# Shaping an antibody against 6-carboxy-5,6,7,8-tetrahydropterin synthase

The target is 6-carboxy-5,6,7,8-tetrahydropterin synthase: MFRITKEFHFSASHQLKDLPADHQCARLHGHNYIVEVELAGEELNEHGFVRDYHELAPLKRYIDDSFDHRHLNDVLGHDMVTAERLAKHFYDWCKERLPETSAVRVSETAKTWAEYRPAVQP

The starting binder is an antibody Fv: VH: QVQLVQSGAEVKKPGASVKVSCKAFGYISELSKSHWVRQAPGQGLEWVGWIKIYNGDTNYAQKFQGRVTMTRDTSISTAYMELSRLRSDDTAVYYCARDDIRWFSLPIWGQGTMVTVSS VL: DIQMTQSPSSVSASVGDRVTIACRASESIGVYLNWYQQRPGKAPQLLIYAASRLQSGVPSRFSGSGSGTDFTLTINSLQPEDFATYYCQQDFSDPWTFGGGTKLEIK

Predicted structure:
């Protein structure tokens, strides 16, 4: 099994409006997000890659155009914008385009990470 | 229901400039880009460039660098493309189109604006 | 720049026929390939995006396939309204580029 990863960065705000008003995450606040995409495969392509890293350039464009310096509640159209849901969002986006997508991880603080990795079927 | 409506046909002499407008009706995300695509009579489609509605950033095809300027006025939901130093091979229908922020592609097109350059 | 090569440049077919149109990219574009239909005197209309995804409102007789460099648009059981010009287009990187077009004519 071969694995590769690439990181993407953006800054954005969010608010978890479904939490009690005295919860610290219920207030509007911002993060410097890190998105790490993992691709995995049993086979390499004709150039010896799982996938050429430049094929992730459209994800960078998607992030830069739609997420960076934005309010994520507005971008995603709902009020439960957790790192876990953001990881799933980018996983789905990548998986729709890159079959080798095995996981996406999102960090809000550089110290804590949320990962979406689909369950392995028996 | 989203619609792009472009300004009317133009006839210009070589050396002149033309400015085509594209007004959006209905909801389109300000994060999308307005693209411009032209089609000379009997020919295929040629990408001219885009302008990002949100901040005015642009990217032009190399062929048009130095001759094209794209602008927008968000207060009236309108994008513009201006092409200068016109020559006869600039005669074409000019389309505006909006991309999809998630899937890209060009799902929404204006009706086109015929620009004729003749001496 | 990524060049898109379309074949054939024209095809004659009858109502009810199956038609296949090919598009080749000069380098790998993953699934970042779209198909448009253009009827005479009209703006292009999106048919297929991301190589194989059908745009809302497009009949199921249209389908797309392929990834990387080789892509195909298939029209099953042609209808009179399908006689038009078809373009592929890559949105993998700027500049976005179109194929040369395939004119589908009634036999």
């Amino acid at each position: 099994m071969f694995r590769i990863t690439k990181e993407f960065h953006f800054s954005a705000s969010h608010q978890l409006k479904d939490l009690p008003a005295d919860h610290q995450c219920a207030r509007l606040h911002g993060h410097n997000y890190i998105v790490e995409v993992e691709l995995a495969g049993e086979e390499l392509n004709e150039h010896g890659f799982v996938r050429d890293y430049h094929e992730l350039a459209p994800l960078k464009r998607y992030i830069d155009d739609s997420f960076d310096h934005r309010h994520l509640n507005d971008v995603l159209g709902h009020d439960m914008v957790t790192a876990e849901r953001l990881a799933k969002h980018f996983y789905d986006w990548c998986k729709e385009r890159l079959p080798e997508t095995s996981a996406v991880r999102v960090s809000e603080t550089a110290k804590t990470w949320a990962e979406y990795r689909p369950a392995v079927q028996p | 229901q989203v619609q792009l409506v472009q300004s009317g046909a133009e006839v210009k002499k070589p050396g002149a400039s033309v400015k085509v407008s594209c007004k959006a009706f209905g909801y389109i995300s300000e994060l999308s880009k307005s693209h411009w695509v032209r089609q000379a009579p009997g020919q295929g489609l040629e990408w001219v460039g885009w302008i990002k509605i949100y901040n005015g950033d642009t990217n032009y095809a190399q062929k048009f660098q130095g001759r094209v300027t794209m602008t927008r006025d968000t207060s009236i939901s309108t994008a513009y493309m201006e092409l200068s130093r016109l020559r006869s091979d600039d005669t074409a229908v000019y389309y505006c189109a909006r991309d999809d922020i998630r899937w890209f592609s060009l799902p929404i097109w204006g009706q086109g604006t015929m620009v004729t350059v003749s001496s | 720049d990524i060049q898109m090569t379309q074949s054939p440049s024209s095809v004659s077919a009858s109502v009810g026929d199956r038609v296949t149109i090919a598009c080749r990219a000069s380098e790998s574009i993953g699934v970042y390939l779209n198909w448009y239909q253009q009827r005479p005197g009209k703006a292009p209309q999106l048919l297929i995006y991301a190589a194989s995804r059908l745009q809302s409102g497009v009949p199921s007789r249209f389908s797309g396939s392929g990834s990387g460099t080789d892509f195909t648009l298939t029209i099953n059981s042609l209808q009179p309204e399908d006689f038009a010009t078809y373009y592929c287009q890559q949105d993998f990187s700027d500049p976005w580029t179109f194929g040369g077009g395939t004119k589908l004519e009634i036999k």

The site is mostly helical. It mixes charged residues (E55, R61, D65, E96, R97) with ring-bearing ones (H54, P58, Y62, W93), and also includes S66 and the loop residue R70.

Target residues have no prefix, while H: and L: mark the antibody's heavy and light chains. Numbering is sequential along each chain and follows no antibody scheme. Every structure and binding outcome here comes from computation, not measurement.

## 1. H:K33D/L:E27H/L:Y32D

H:K33 forms a salt bridge with D65 near R61, L:E27 grazes H54, and L:Y32 rests against P58 and R97. Does H:K33D/L:E27H/L:Y32D leave predicted affinity intact?

No, it drops sharply, and no reliable pose emerges. An aspartate facing D65 and the loss of the tyrosine ring are both plausible causes.

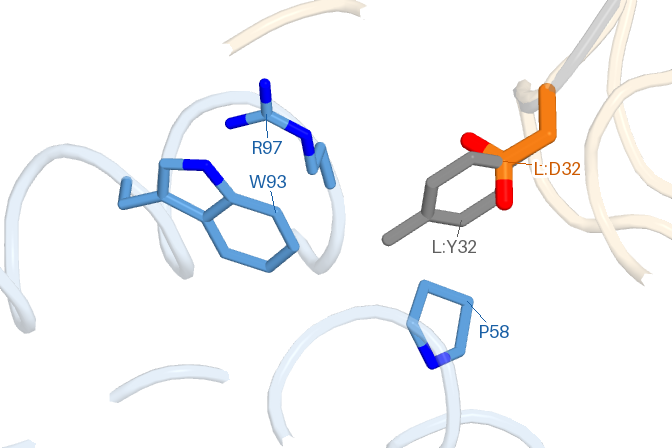
L:Y32D laid onto the earlier design's pose, with the old side chain gray, the new one orange, and target residues P58, W93 and R97 blue. Each close-up shows one of several predicted models, with close polar atoms joined by dashes; the description keeps to bonds found in a majority of the models.

## 2. H:E30L

H:E30, in CDR-H1, pairs its negative charge with R70. Does the H:E30L variant lose predicted affinity?

Yes, it does, and its placement becomes uncertain. Leucine cannot form a salt bridge, which suggests that the charge beside R70 is useful.

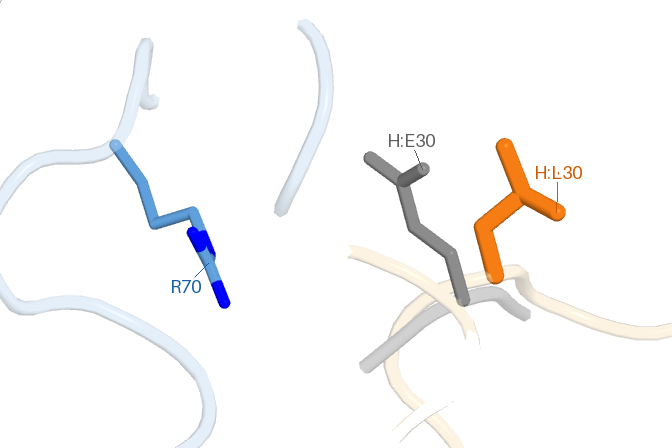
H:E30L beside target residue R70.

## 3. H:L31F/L:G30L

H:L31 lies against S66 and R70, while L:G30 in CDR-L1 just reaches E55. After H:L31F/L:G30L, does modelled binding go down?

Yes, steeply, with no dependable pose. Both mutations add bulk, so crowding at either position may be responsible.

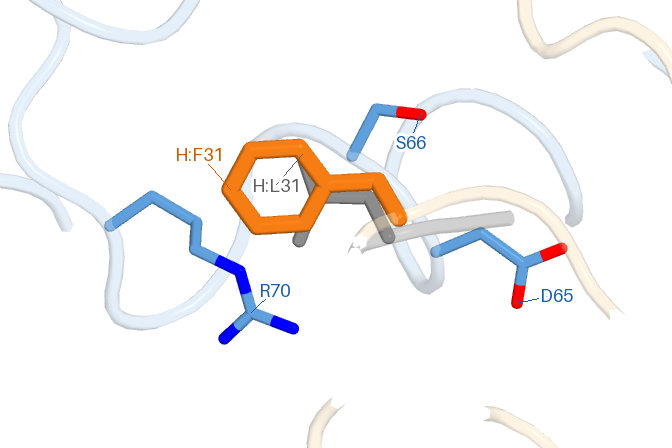
H:L31F with target residues D65, S66 and R70.

## 4. H:Y54E/H:I101V

H:Y54 in CDR-H2 leans on R70, and H:I101 in CDR-H3 brushes Y62 and S66. Does H:Y54E/H:I101V leave predicted binding unchanged?

No, it goes up, and both mutations carry forward into the best design so far. H:E54 still lies against R70 and adds a salt bridge, while H:V101 keeps the same faint contacts. H:K52 gains a hydrogen bond to the D65 backbone, though it also sits near the like charge of R70. The new charge pair is the likeliest explanation, but neither mutation is tested alone.

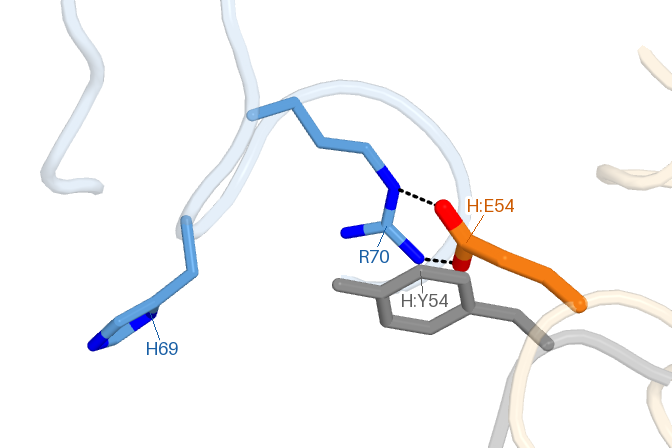
H:Y54E with target residues H69 and R70.

## 5. H:L31H

H:L31 offers S66 and R70 a nonpolar side chain from CDR-H1. Does H:L31H leave computed affinity intact?

No, it drops. Histidine touches R70 and hydrogen-bonds to it, but gives up the packing against S66. Leucine's fit seems to be worth more than the added polar bond.

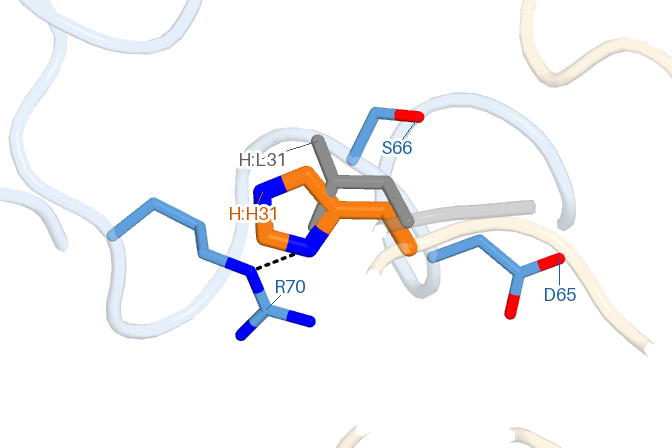
H:L31H with target residues D65, S66 and R70.

## 6. H:W103F/H:F104L/L:S93P

In CDR-H3, H:W103 covers E96 and R97, and H:F104 meets R61 and W93. L:S93 only skims R61. Does the H:W103F/H:F104L/L:S93P variant lose predicted affinity?

Yes, a great deal, and the complex has no trustworthy arrangement. Shrinking two aromatic residues probably removes packing surface, and proline may also distort CDR-L3.

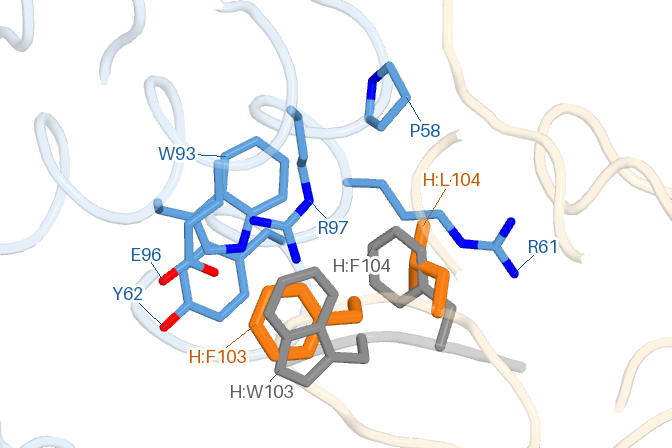
H:W103F/H:F104L among target residues R61, Y62, W93, E96 and R97.

## 7. H:K33Y/L:R53K

H:K33 pairs with D65, while L:R53 in CDR-L2 hardly reaches E96. After H:K33Y/L:R53K, is binding expected to go down?

Yes, by a wide margin, leaving no clear pose. Losing the D65 salt bridge is the stronger suspect, since the light-chain mutation preserves charge at a marginal contact.

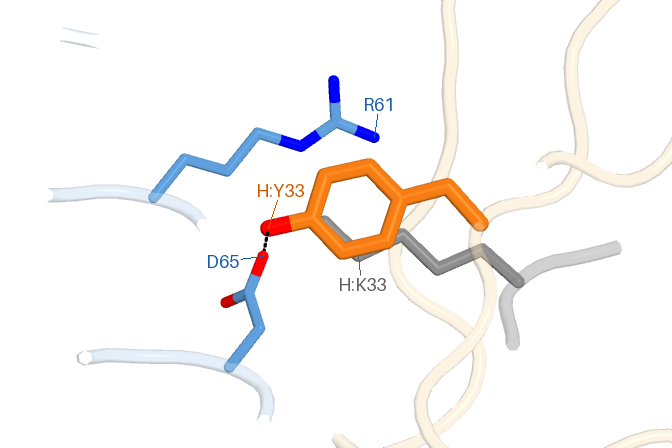
H:K33Y with target residues R61 and D65.

## 8. L:S28Y/L:Y32V

In CDR-L1, L:S28 hydrogen-bonds to E55, and L:Y32 lies against P58 and R97. Does L:S28Y/L:Y32V leave modelled binding unchanged?

No, it falls sharply, and the pose is unresolved. Tyrosine may be too large to reproduce serine's bond, and valine too short to replace the ring.

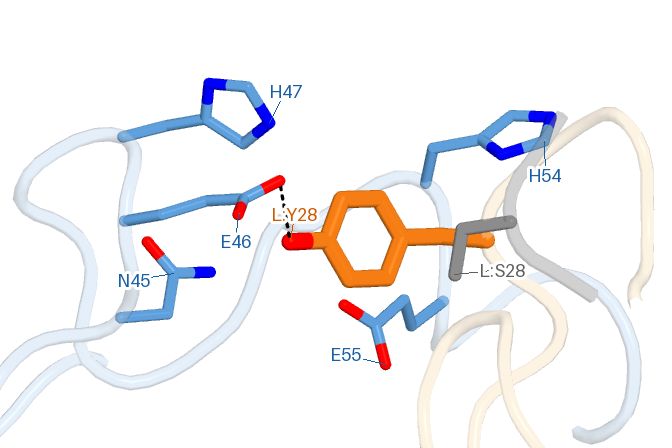
L:S28Y near target residues E46, H54 and E55.

## 9. L:S28T/L:G30H/L:D94R

L:S28 bonds to E55, L:G30 grazes the same residue, and L:D94 lightly touches R61. Does L:S28T/L:G30H/L:D94R leave predicted affinity intact?

No, it drops far below that of the best design so far. Without a reliable pose the cause stays open: CDR-L1 may become crowded, or the new arginine may repel R61.

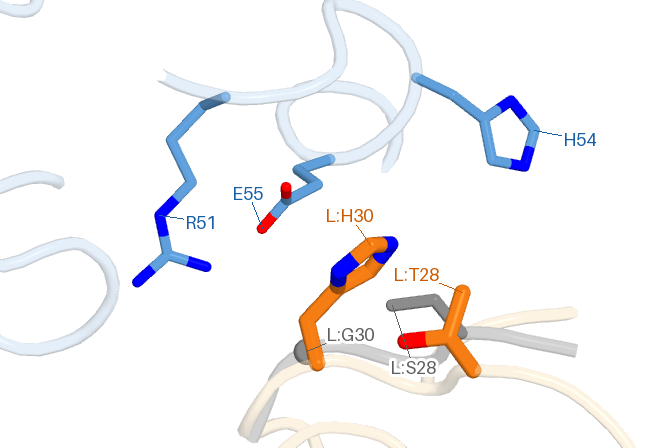
L:S28T/L:G30H with target residues R51, H54 and E55.

## 10. L:Y32L/L:F92Y

L:Y32 contacts P58 and R97. L:F92 in CDR-L3 sits against H54, E55 and P58, and makes a backbone hydrogen bond with R61. Does the L:Y32L/L:F92Y variant lose computed affinity?

Yes, heavily, and it cannot be placed with confidence. Leucine may be a poor substitute for a flat ring, or the added hydroxyl on L:Y92 may not fit.

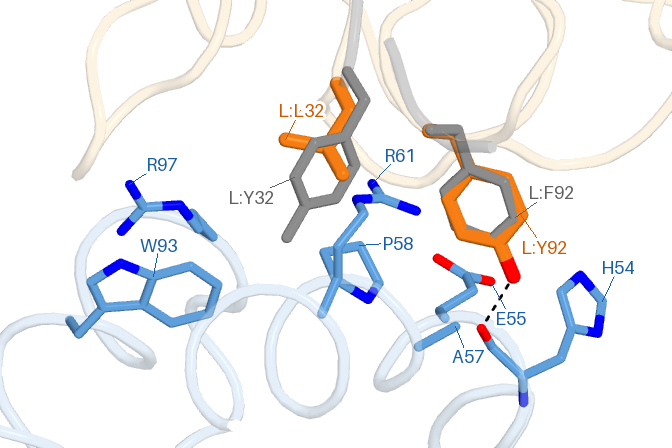
L:Y32L/L:F92Y around target residues H54, E55, P58, R61 and R97.

## 11. H:D99E

H:D99 in CDR-H3 makes no consistent contact with the target. After H:D99E, does predicted binding go down?

No, it goes up instead, and the mutation is kept. H:E99 forms a salt bridge with R61, presumably because glutamate reaches one carbon farther. That appears to outweigh its closeness to the negative D65 and the loss of the backbone bond between L:F92 and R61.

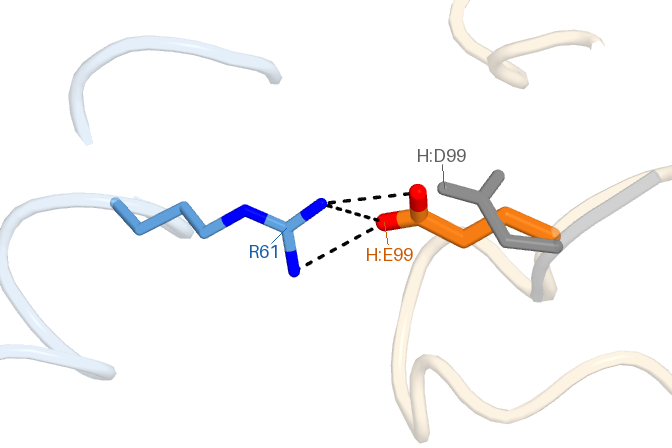
H:D99E beside target residue R61.

## 12. L:F92H

L:F92 still presses against H54, E55 and P58. Does L:F92H leave modelled binding unchanged?

No, it falls steeply. Histidine keeps contact with H54 and P58 and hydrogen-bonds to the H54 backbone, but loses the packing against E55. This patch seems to prefer a nonpolar ring, even when a polar one adds a bond.

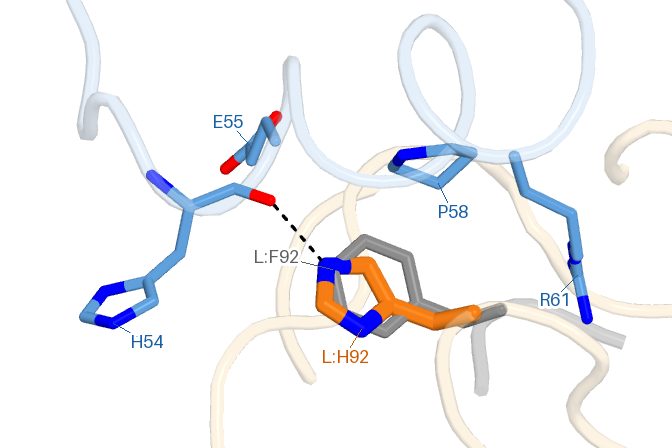
L:F92H with target residues H54, E55, P58 and R61.

## 13. H:K33N/H:E99D

H:K33 pairs with D65 and H:E99 with R61, though each also lies near a like charge on the target. Does H:K33N/H:E99D leave predicted affinity intact?

No, it drops greatly, with no convincing pose. Returning to aspartate undoes the mutation of design 11, and neutral asparagine probably adds to the cost by removing the D65 salt bridge.

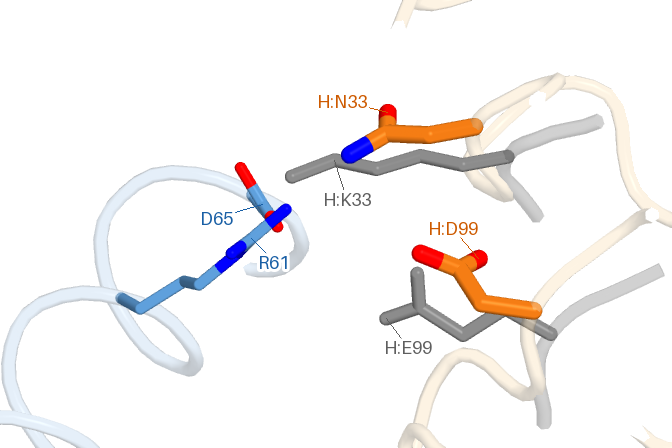
H:K33N/H:E99D with target residues R61 and D65.

## 14. H:R102Y/L:V31I/L:D94S

H:R102 in CDR-H3 rests on W93, forms a salt bridge with E96, and makes backbone hydrogen bonds with W93 and R97. Its positive charge also sits close to R97. L:V31 contacts R97, and L:D94 brushes R61. Does the H:R102Y/L:V31I/L:D94S variant lose predicted affinity?

No, it gains, and all three mutations carry forward. H:Y102 keeps the backbone bonds, nestles against Y62, W93 and E96, and hydrogen-bonds to E96. L:I31 stays on R97, L:S94 has no lasting contact, and L:F92 regains its backbone bond with R61. Broader packing and less repulsion from R97 plausibly help, although the tyrosine's share is not isolated.

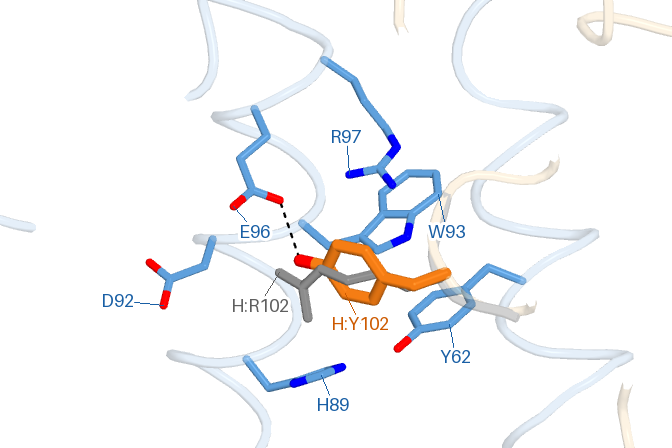
H:R102Y among target residues Y62, W93, E96 and R97.

## 15. H:Y102R/L:W96Y

H:Y102 lies against Y62, W93 and E96, while L:W96 in CDR-L3 contacts R61. After H:Y102R/L:W96Y, does computed binding go down?

Yes, it does. Arginine restores the E96 salt bridge, but loses the Y62 packing and brings positive charge back beside R97. L:Y96 stays against R61 and adds a hydrogen bond. R61 also pairs with H:E99, nears H:K33 and loses its bond with L:F92. The result fits a preference for H:Y102, though the changes around R61 may contribute.

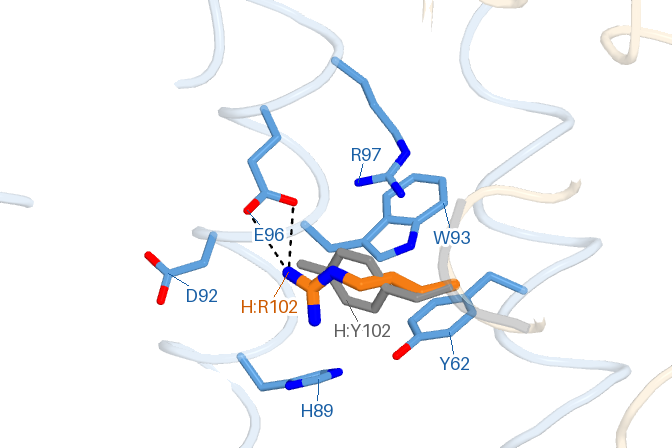
H:Y102R among target residues Y62, W93, E96 and R97.

## 16. H:L31H/L:S28K/L:I31H

H:L31 touches S66 and R70, L:S28 bonds to E55, and L:I31 leans on R97. Does H:L31H/L:S28K/L:I31H leave predicted binding unchanged?

No, it goes down sharply. H:H31 again trades S66 packing for a hydrogen bond to R70, L:K28 switches to a salt bridge with E46, and L:H31 moves to P99. H:F104 picks up P58, but H:K52 loses its bond to the D65 backbone and H:Y102 its packing against E96. H:L31H is unfavorable alone in design 5, and the displaced light-chain contacts probably deepen the loss.

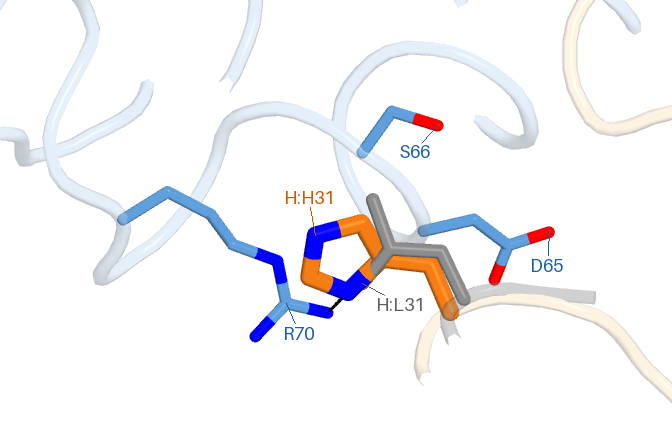
H:L31H with target residues D65, S66 and R70.

## What this target wants

Design 14 is the best overall, with far better predicted binding than the start. It carries H:Y54E/H:D99E/H:I101V/H:R102Y/L:V31I/L:D94S.

Its sequence is: VH: QVQLVQSGAEVKKPGASVKVSCKAFGYISELSKSHWVRQAPGQGLEWVGWIKIENGDTNYAQKFQGRVTMTRDTSISTAYMELSRLRSDDTAVYYCAREDVYWFSLPIWGQGTMVTVSS VL: DIQMTQSPSSVSASVGDRVTIACRASESIGIYLNWYQQRPGKAPQLLIYAASRLQSGVPSRFSGSGSGTDFTLTINSLQPEDFATYYCQQDFSSPWTFGGGTKLEIK

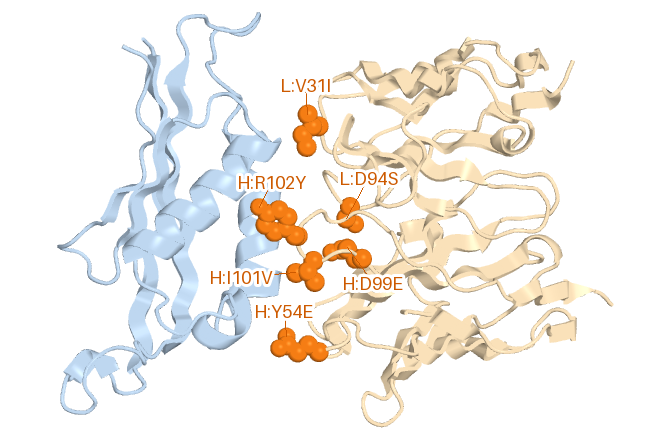
The final complex, with the target pale blue, the binder pale orange, and side chains that differ from the start shown as orange spheres.

The predictions favor complementary charges on the heavy chain: acidic H:E30 and H:E54 toward R70, and basic H:K33 and H:K52 toward D65. They also prefer the longer acid H:E99 near R61. The final model lacks the salt bridges of H:E30 and H:E99, so contacts explain those preferences only in part.

Along the helices, they favor aromatic surface: H:Y102, H:W103 and H:F104 across Y62, W93, E96 and R97, with L:Y32 and L:F92 around P58 and L:W96 on R61. Aliphatic H:L31 and L:I31 and the small, polar L:S28 complete the interface. Many of these preferences rest on combined mutations, so the clearest evidence is for H:E30, H:L31, H:E99 and L:F92.

The predictions argue against removing charged partners of D65 or R70, shrinking the aromatic residues, or enlarging L:S28 and L:G30. They also disfavor histidine in place of H:L31 or L:F92, where a new hydrogen bond appears not to repay the lost packing.